Student: The target is the DUF3261 domain-containing protein from Hylemonella gracilis.

Target sequence: MSMPRATTLATRCTLGLWVVLLSGCGLLRTTPPADGVGLPPGRAVPAPAQAGDAPLLRLAPGALGRNLALEQRIRIEARDEKGQPLKRQIETLLEVDARTLRVVLLYMGQTAAVLEWDGQRLQETRSVWWPSALRGERILSELQMALWPSAAIRAALTEGWTLDADEQVRVLRQDGVPVIQIRFVDGIREVELRNLREDYHLSIRSLSLDP

Starting minibinder: MIDLYKVYERLLSKGVPSIIAKLIFYRLETKGLSSVEEIVEEMKSVFSQFDFFLEKKNFTKKDLKELVES

Backbone model:
Amino acid sequence: MSMPRATTLATRCTLGLWVVLLSGCGLLRTTPPADGVGLPPGRAVPAPAQAGDAPLLRLAPGALGRNLALEQRIRIEARDEKGQPLKRQIETLLEVDARTLRVVLLYMGQTAAVLEWDGQRLQETRSVWWPSALRGERILSELQMALWPSAAIRAALTEGWTLDADEQVRVLRQDGVPVIQIRFVDGIREVELRNLREDYHLSIRSLSLDP
Amino acid sequence: MIDLYKVYERLLSKGVPSIIAKLIFYRLETKGLSSVEEIVEEMKSVFSQFDFFLEKKNFTKKDLKELVES
């Protein structure tokens, strides 16, 4: 008398930032200008709406419990609209102290976006060539999911979401179903993140910039 | 001999954002650059990646040499 639990097919139709980034219309067609173009003024990013996707974390900068300054290379592996493999790379500069968090996102050696978060207000500055559908707040959320203490992440999760975590693995679940898996290959220096719902993989390599 | 930590501190005092000053320090140290000219060229390379500096601080070649040589 046991029936297979119906899979949640409705969640397959929800496109995340990384799927949009990797689509044939996204990163493949995004080319930075030959000369640098000044960034427009930063704009406030509204509080995230819950859309049934994984939560978009905005954990307090001080919840990290330390200062951190990283240069990161993030290899992104996903599938295009035709199901073919796509691979792209971005870089970030991440700086965190007790009061502020800043992420500078680079693509092809040019600044694509800057995020500034002070625990109350998130601001994003986007280069005009960076597609408007590609929001840096997803990068912020994934970086916090990998870097912040698991207790701080759990405290921010909404009803139905849980995090199983130890020193080597984190698994974020919705109603018991795994959505995001994180593996710490070499602490924070080498992290593998898989989004199982949206079918993409991030390979994150980080170097400390502390003098 | 050029003290790269002092170059880093002078960058901070001139209003360079902390993460950019740290990136410069890291690259200078990792590449083992020791001449004023090499260090100035590397600093210019980093600044060109981060256009958001340009409006507030316009560092001339002379300004950068002064930062290195002080």

Every structure and binding effect discussed here is computed, not measured.

The first step makes S18E, I19L and L23F in the binder's second helix. What happens?

Tutor: Predicted binding is far weaker. In the starting design, our baseline, binder Ser18 and the Ile19 backbone hydrogen-bond to target Glu95, while Ile19 and Leu23 rest against target Leu93 and Leu209. The variant has no reliable bound structure. A glutamate beside Glu95 may be repelled, but the three effects cannot be separated.

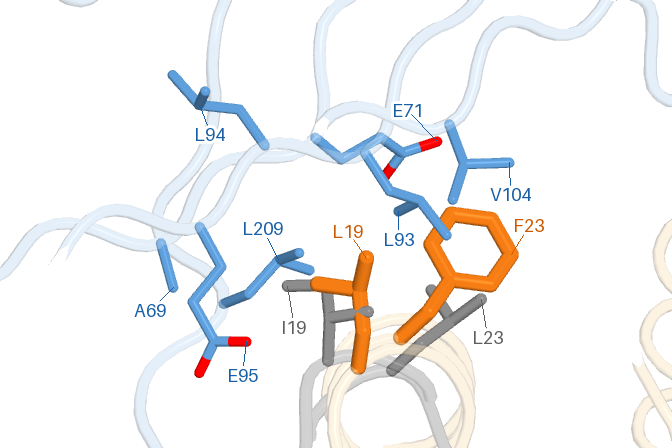
I19L and L23F near target Leu93, Glu95 and Leu209, with old side chains gray, new ones orange and target residues blue. The close-ups each come from a single predicted structure, whose polar contacts are dashed; only those that persist from model to model count as bonds in the text.

Student: What about I19F and Y26L in that helix, with D51Y in a loop?

Tutor: That ranks far worse, and the binder cannot be placed with confidence. In the baseline, binder Tyr26 lies against target Leu209, and Asp51 has no lasting partner. Phenylalanine might crowd the space Ile19 occupies, or leucine might cover less surface than tyrosine.

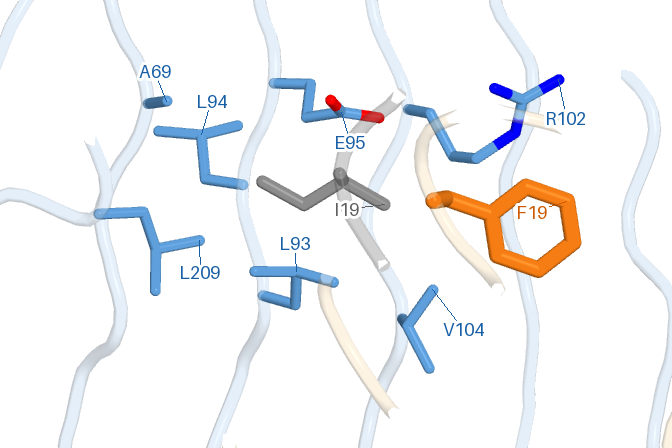
I19F among target Ala69, Leu93, Glu95 and Leu209.

Student: How do P17W, S18K and F50V fare?

Tutor: They weaken predicted binding. Binder Trp17, just before the second helix, reaches target Arg102, Val104, Val114 and Glu116, where proline only grazes Arg102. But binder Lys18 touches target Glu95 without serine's hydrogen bond, and loop residue Val50 loses most of phenylalanine's packing against target Leu93, Val104 and Leu106. Binder Tyr8 and Phe52 lose contacts too, so the combined losses seem to outweigh the gains.

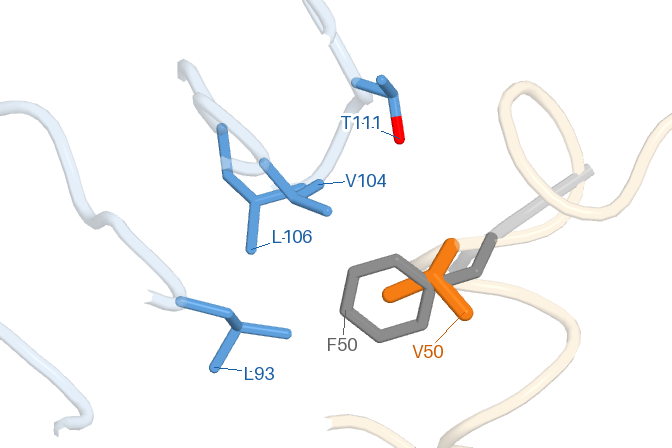
F50V beside target Leu93, Val104, Leu106 and Thr111.

Student: And the single substitution R27A, in the second helix?

Tutor: It ranks far worse, with no dependable pose. Binder Arg27 forms a salt bridge with target Glu71, which a short, uncharged alanine cannot make. That suggests the starting interface relies on this pairing, although arginine could also be supporting the binder's own structure.

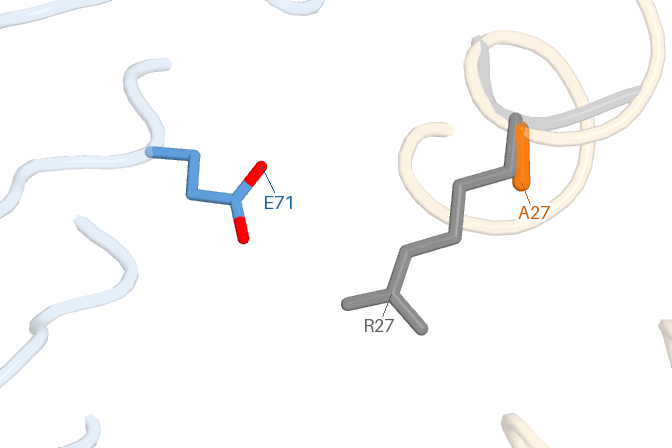
R27A near target Glu71, with the variant laid onto the baseline's pose.

Student: What comes of S18K and I19Q, with Q49S in the third helix?

Tutor: Computed binding is much weaker, and no convincing complex emerges. Glutamine at binder position 19 would put a polar amide where isoleucine meets the target's leucines, a plausible cost. The binder residues that hydrogen-bond to target Glu95 and Thr111 change as well, so the cause stays open.

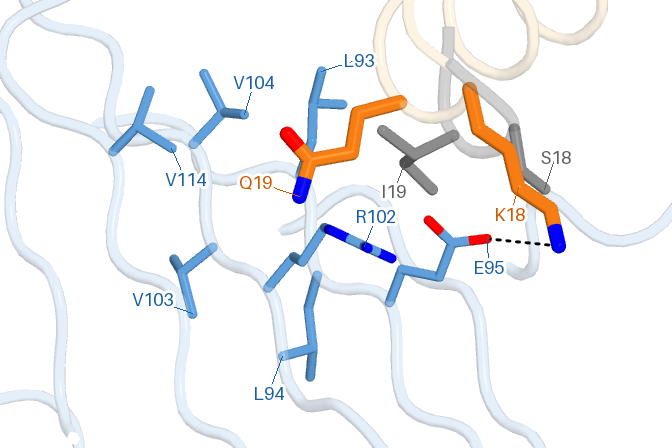
I19Q and S18K near target Leu93, Glu95 and Arg102.

Student: Suppose the only substitution is L23V.

Tutor: The design ranks worse. Binder Leu23 spans target Leu93 and Leu209, whereas the shorter valine reaches only Leu93. Binder Ile19 also loses touch with target Ala69. Since valine is still hydrophobic, reach appears to matter at this position.

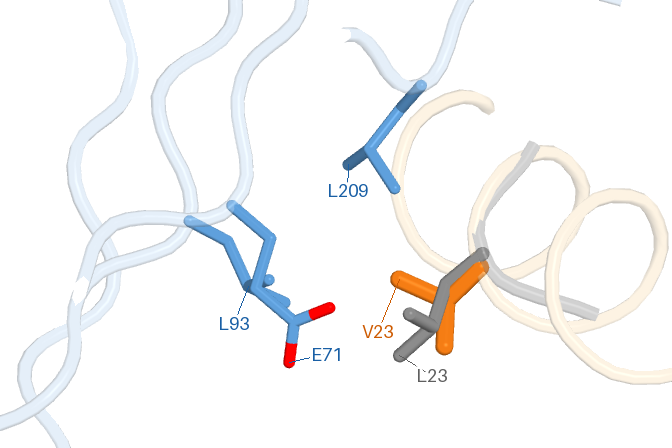
L23V with target Glu71, Leu93 and Leu209.

Student: The next step combines S18N, Y26L and R27Y. Where does it land?

Tutor: Far below the baseline, with no trustworthy placement. These second-helix substitutions replace the binder's serine at target Glu95, its ring at Leu209 and its positive charge at Glu71. Losing arginine fits the R27A result, though it is not isolated here.

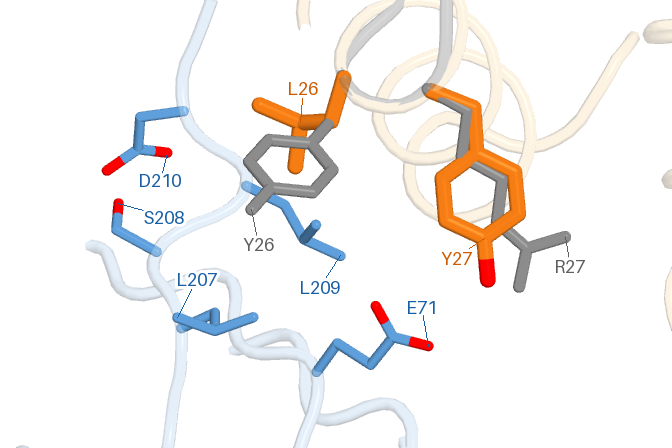
R27Y and Y26L near target Glu71, Leu207 and Leu209, with the variant laid onto the baseline's pose.

Student: And I20Y, K22Y and F25L, along the same helix?

Tutor: Predicted binding is again far weaker. In the baseline, binder Ile20 skims target Leu93, Lys22 makes a salt bridge with target Glu95, and Phe25 leans on target Pro211. Tyrosine cannot supply lysine's charge, which may matter, but the variant's pose is too uncertain to tell.

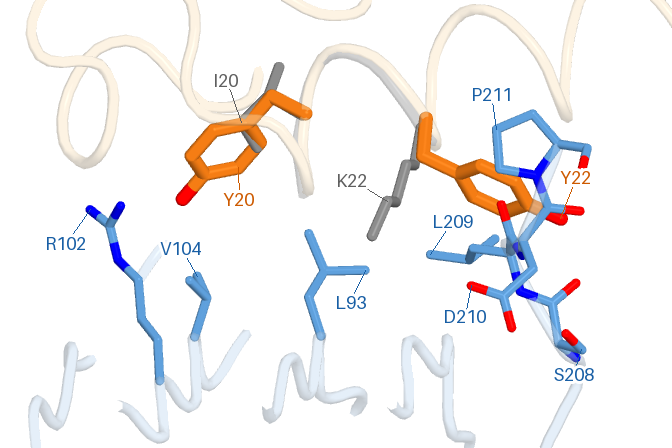
K22Y and I20Y near target Leu93, Leu209 and Pro211, with the variant laid onto the baseline's pose.

Student: What does F25H do alone?

Tutor: It ranks better and becomes the baseline. Binder His25 sits against target Pro211, just as phenylalanine does. A smaller, more polar ring may suit this spot at the end of the target chain, but the contacts themselves do not explain the gain.

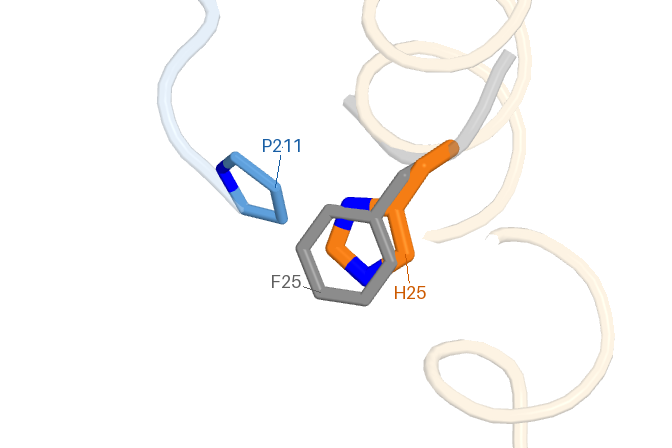
F25H beside target Pro211.

Student: With that in place, what about L23Y, Y26F and Q49M?

Tutor: Predicted binding is stronger, and all three carry forward. Binder Tyr23 keeps contact with target Leu93, trades Leu209 for Leu106 and hydrogen-bonds to Glu91. A ring tipped with a hydroxyl seems well matched to leucines bordered by an acid. Binder Phe26 retains the baseline's contacts with target Leu207 and Leu209 and adds Glu71. Binder Met49 settles against target Leu106 and Gly109 and makes a backbone-to-backbone hydrogen bond with Thr111, where the baseline's glutamine makes only glancing contact.

No single substitution can take the credit. Binder Ile19 also exchanges target Ala69 and Leu209 for Arg102, and Arg27 loses its salt bridge, so that bridge appears dispensable in this setting.

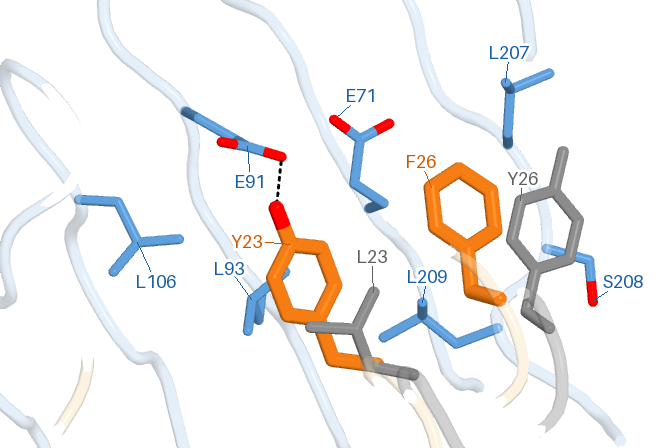
L23Y and Y26F among target Glu71, Glu91, Leu93, Leu106, Leu207 and Leu209.

Student: How does the design respond to H25N, F26P and F52K?

Tutor: It ranks far worse and lacks a credible pose. Proline at binder position 26 removes the ring and probably distorts the helix. Binder Phe52, in the loop, lies against target Thr111, Thr125, Arg126 and Ser127, so lysine there might also bring like charges together.

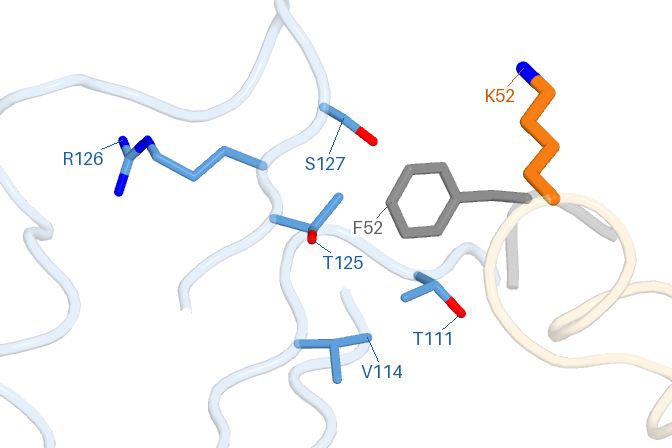
F52K near target Thr111, Thr125, Arg126 and Ser127.

Student: What if the step is Y8F, Y23W and F26W?

Tutor: Modelled binding is far weaker. Binder Phe8, in the first helix, still meets target Pro211. Binder Trp23 covers target Leu93, Leu106 and Leu209 but loses the hydrogen bond to Glu91, while Trp26 keeps its leucine contacts and gives up target Glu71. Binder Met49 also comes off target Leu106. The missing bond and bulkier rings may both contribute, though the contacts only partly explain so large a drop.

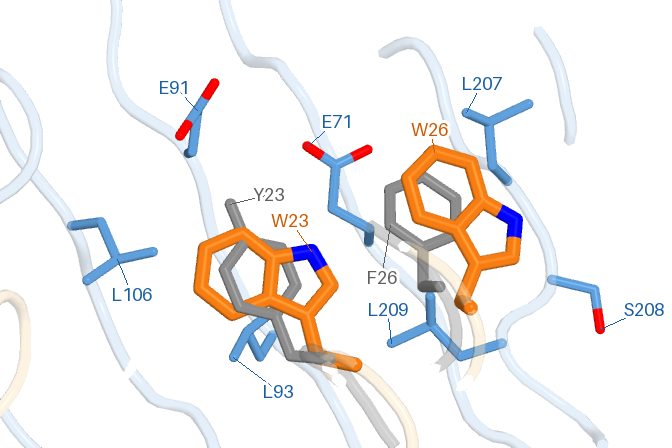
Y23W and F26W among target Glu71, Glu91, Leu93, Leu106 and Leu209.

Student: And I19P, F26D and F52V?

Tutor: Much worse in rank, with no reliable complex to inspect. Binder Ile19 now nestles among target Leu93, Glu95, Arg102 and Val104, and proline would alter both that fit and the backbone. Binder Asp26 would bring a negative charge near target Glu71, and Val52 shrinks a loop contact. Any of these could contribute.

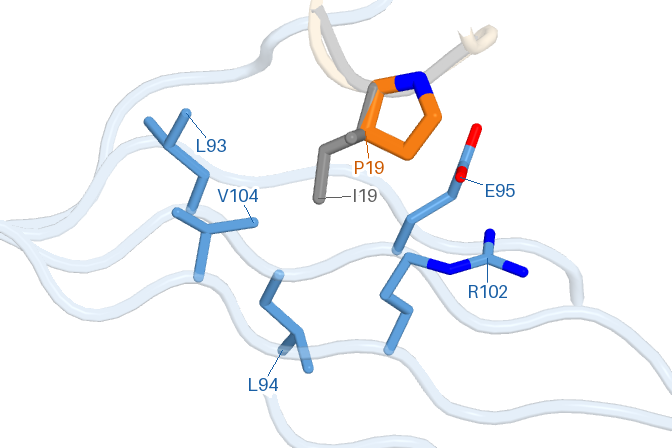
I19P near target Leu93, Glu95, Arg102 and Val104, with the variant laid onto the baseline's pose.

Student: What follows from Y8E, I19F and S48F?

Tutor: Far weaker predicted binding, and an unresolved pose. The step removes binder Tyr8's ring from target Pro211 and enlarges both Ile19 and Ser48, a third-helix residue that just brushes target Gln110. Every replacement of Ile19 so far accompanies a large drop, hinting at a shape preference, but always alongside other substitutions.

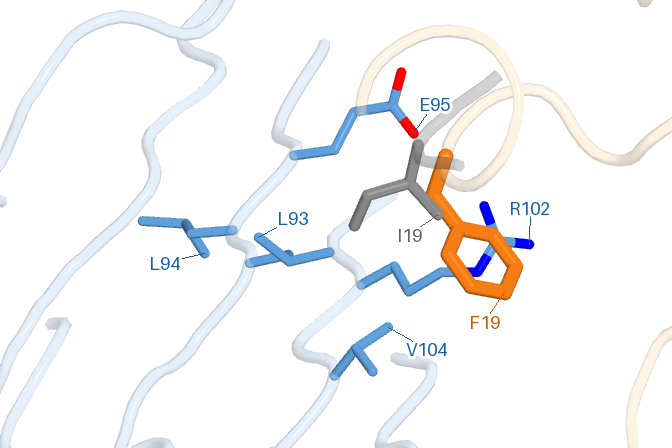
I19F beside target Leu93, Glu95, Arg102 and Val104.

Student: How about F50V, F52L and L54E, in the loop after the third helix?

Tutor: This ranks better and becomes the new baseline. Binder Val50 and Leu52 touch the target only lightly compared with the phenylalanines they replace. Meanwhile, binder Asp51 gains a backbone hydrogen bond with target Thr111, and Phe53 comes to rest on target Thr111 and Thr125. Smaller side chains may let the loop settle differently.

Binder Glu54 ends up near target Glu116, where leucine has no steady contact, and those like charges are hardly an obvious benefit. F50V also appears in an earlier step that ranks worse, so the gain belongs to the combination.

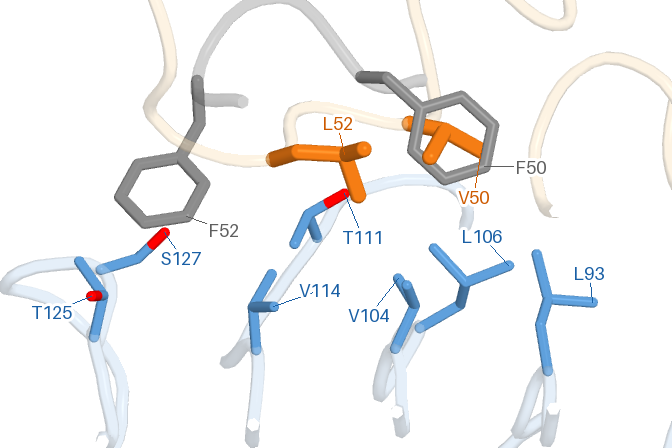
F50V and F52L near target Leu93, Val104, Leu106, Thr111 and Val114.

Student: What happens with F26H, D51Y and E55P?

Tutor: Predicted binding is weaker. Binder His26 keeps target Leu209 but loses Leu207 and Glu71, suggesting that the smaller, more polar ring covers this patch less well. Binder Tyr51 lacks the backbone bond to target Thr111, and position 55 has no stable contact either way. Binder Tyr23 also loses its hydrogen bond to target Glu91 and its packing against Leu106.

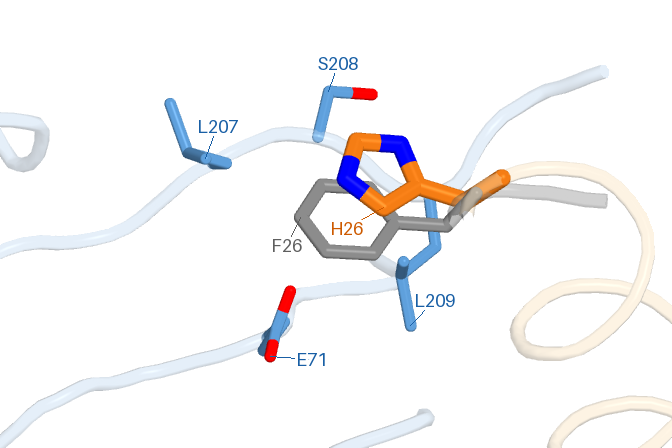
F26H beside target Glu71, Leu207 and Leu209.

Student: And D51G by itself?

Tutor: It ranks worse, so the baseline stays. The backbone hydrogen bond to target Thr111 disappears, and binder Tyr23 slips off target Leu106, though Ile19 picks up target Leu94. Since both glycine and tyrosine at position 51 lose that bond, aspartate may help hold the loop in a suitable shape.

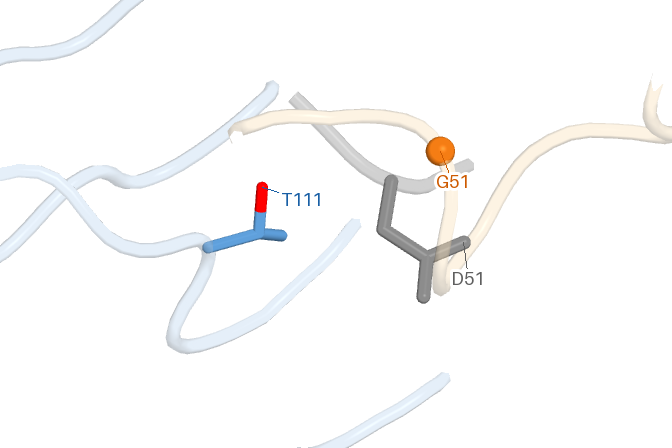
D51G beside target Thr111.

Student: Which design is best overall?

Tutor: The one carrying L23Y, F25H, Y26F, Q49M, F50V, F52L and L54E. It ranks far better than the start, and its interface is predicted with confidence.

Its sequence is: MIDLYKVYERLLSKGVPSIIAKYIHFRLETKGLSSVEEIVEEMKSVFSMVDLFEEKKNFTKKDLKELVES

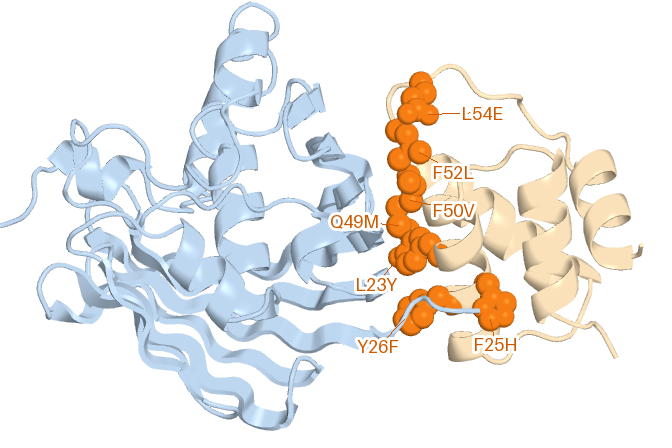
The whole final complex, with the target pale blue, the binder pale orange and side chains that differ from the start as orange spheres.

Student: So what does this target want from a binder?

Tutor: The predictions favor a helix that covers the target's strand leucines and offers polar partners to the glutamates beside them. On the binder, that means Ile19 against target Leu93, Tyr23 reaching target Leu106 and Glu91, and Phe26 over target Leu207 and Leu209. Binder Ser18 and Lys22 give target Glu95 a hydrogen bond and an opposite charge, while the rings of binder Tyr5, Tyr8 and His25 gather at target Pro211. Around target Thr111, the favored arrangement has backbone hydrogen bonds from binder Met49 and Asp51 and packing from Phe53, with modest hydrophobic side chains at 50 and 52.

Single substitutions argue against valine at binder position 23, alanine at 27 and glycine at 51. Less directly, the combined steps caution against replacing Ile19, removing Glu95's partners, putting tryptophans at 23 and 26, or giving position 26 a proline, an acid or a smaller side chain.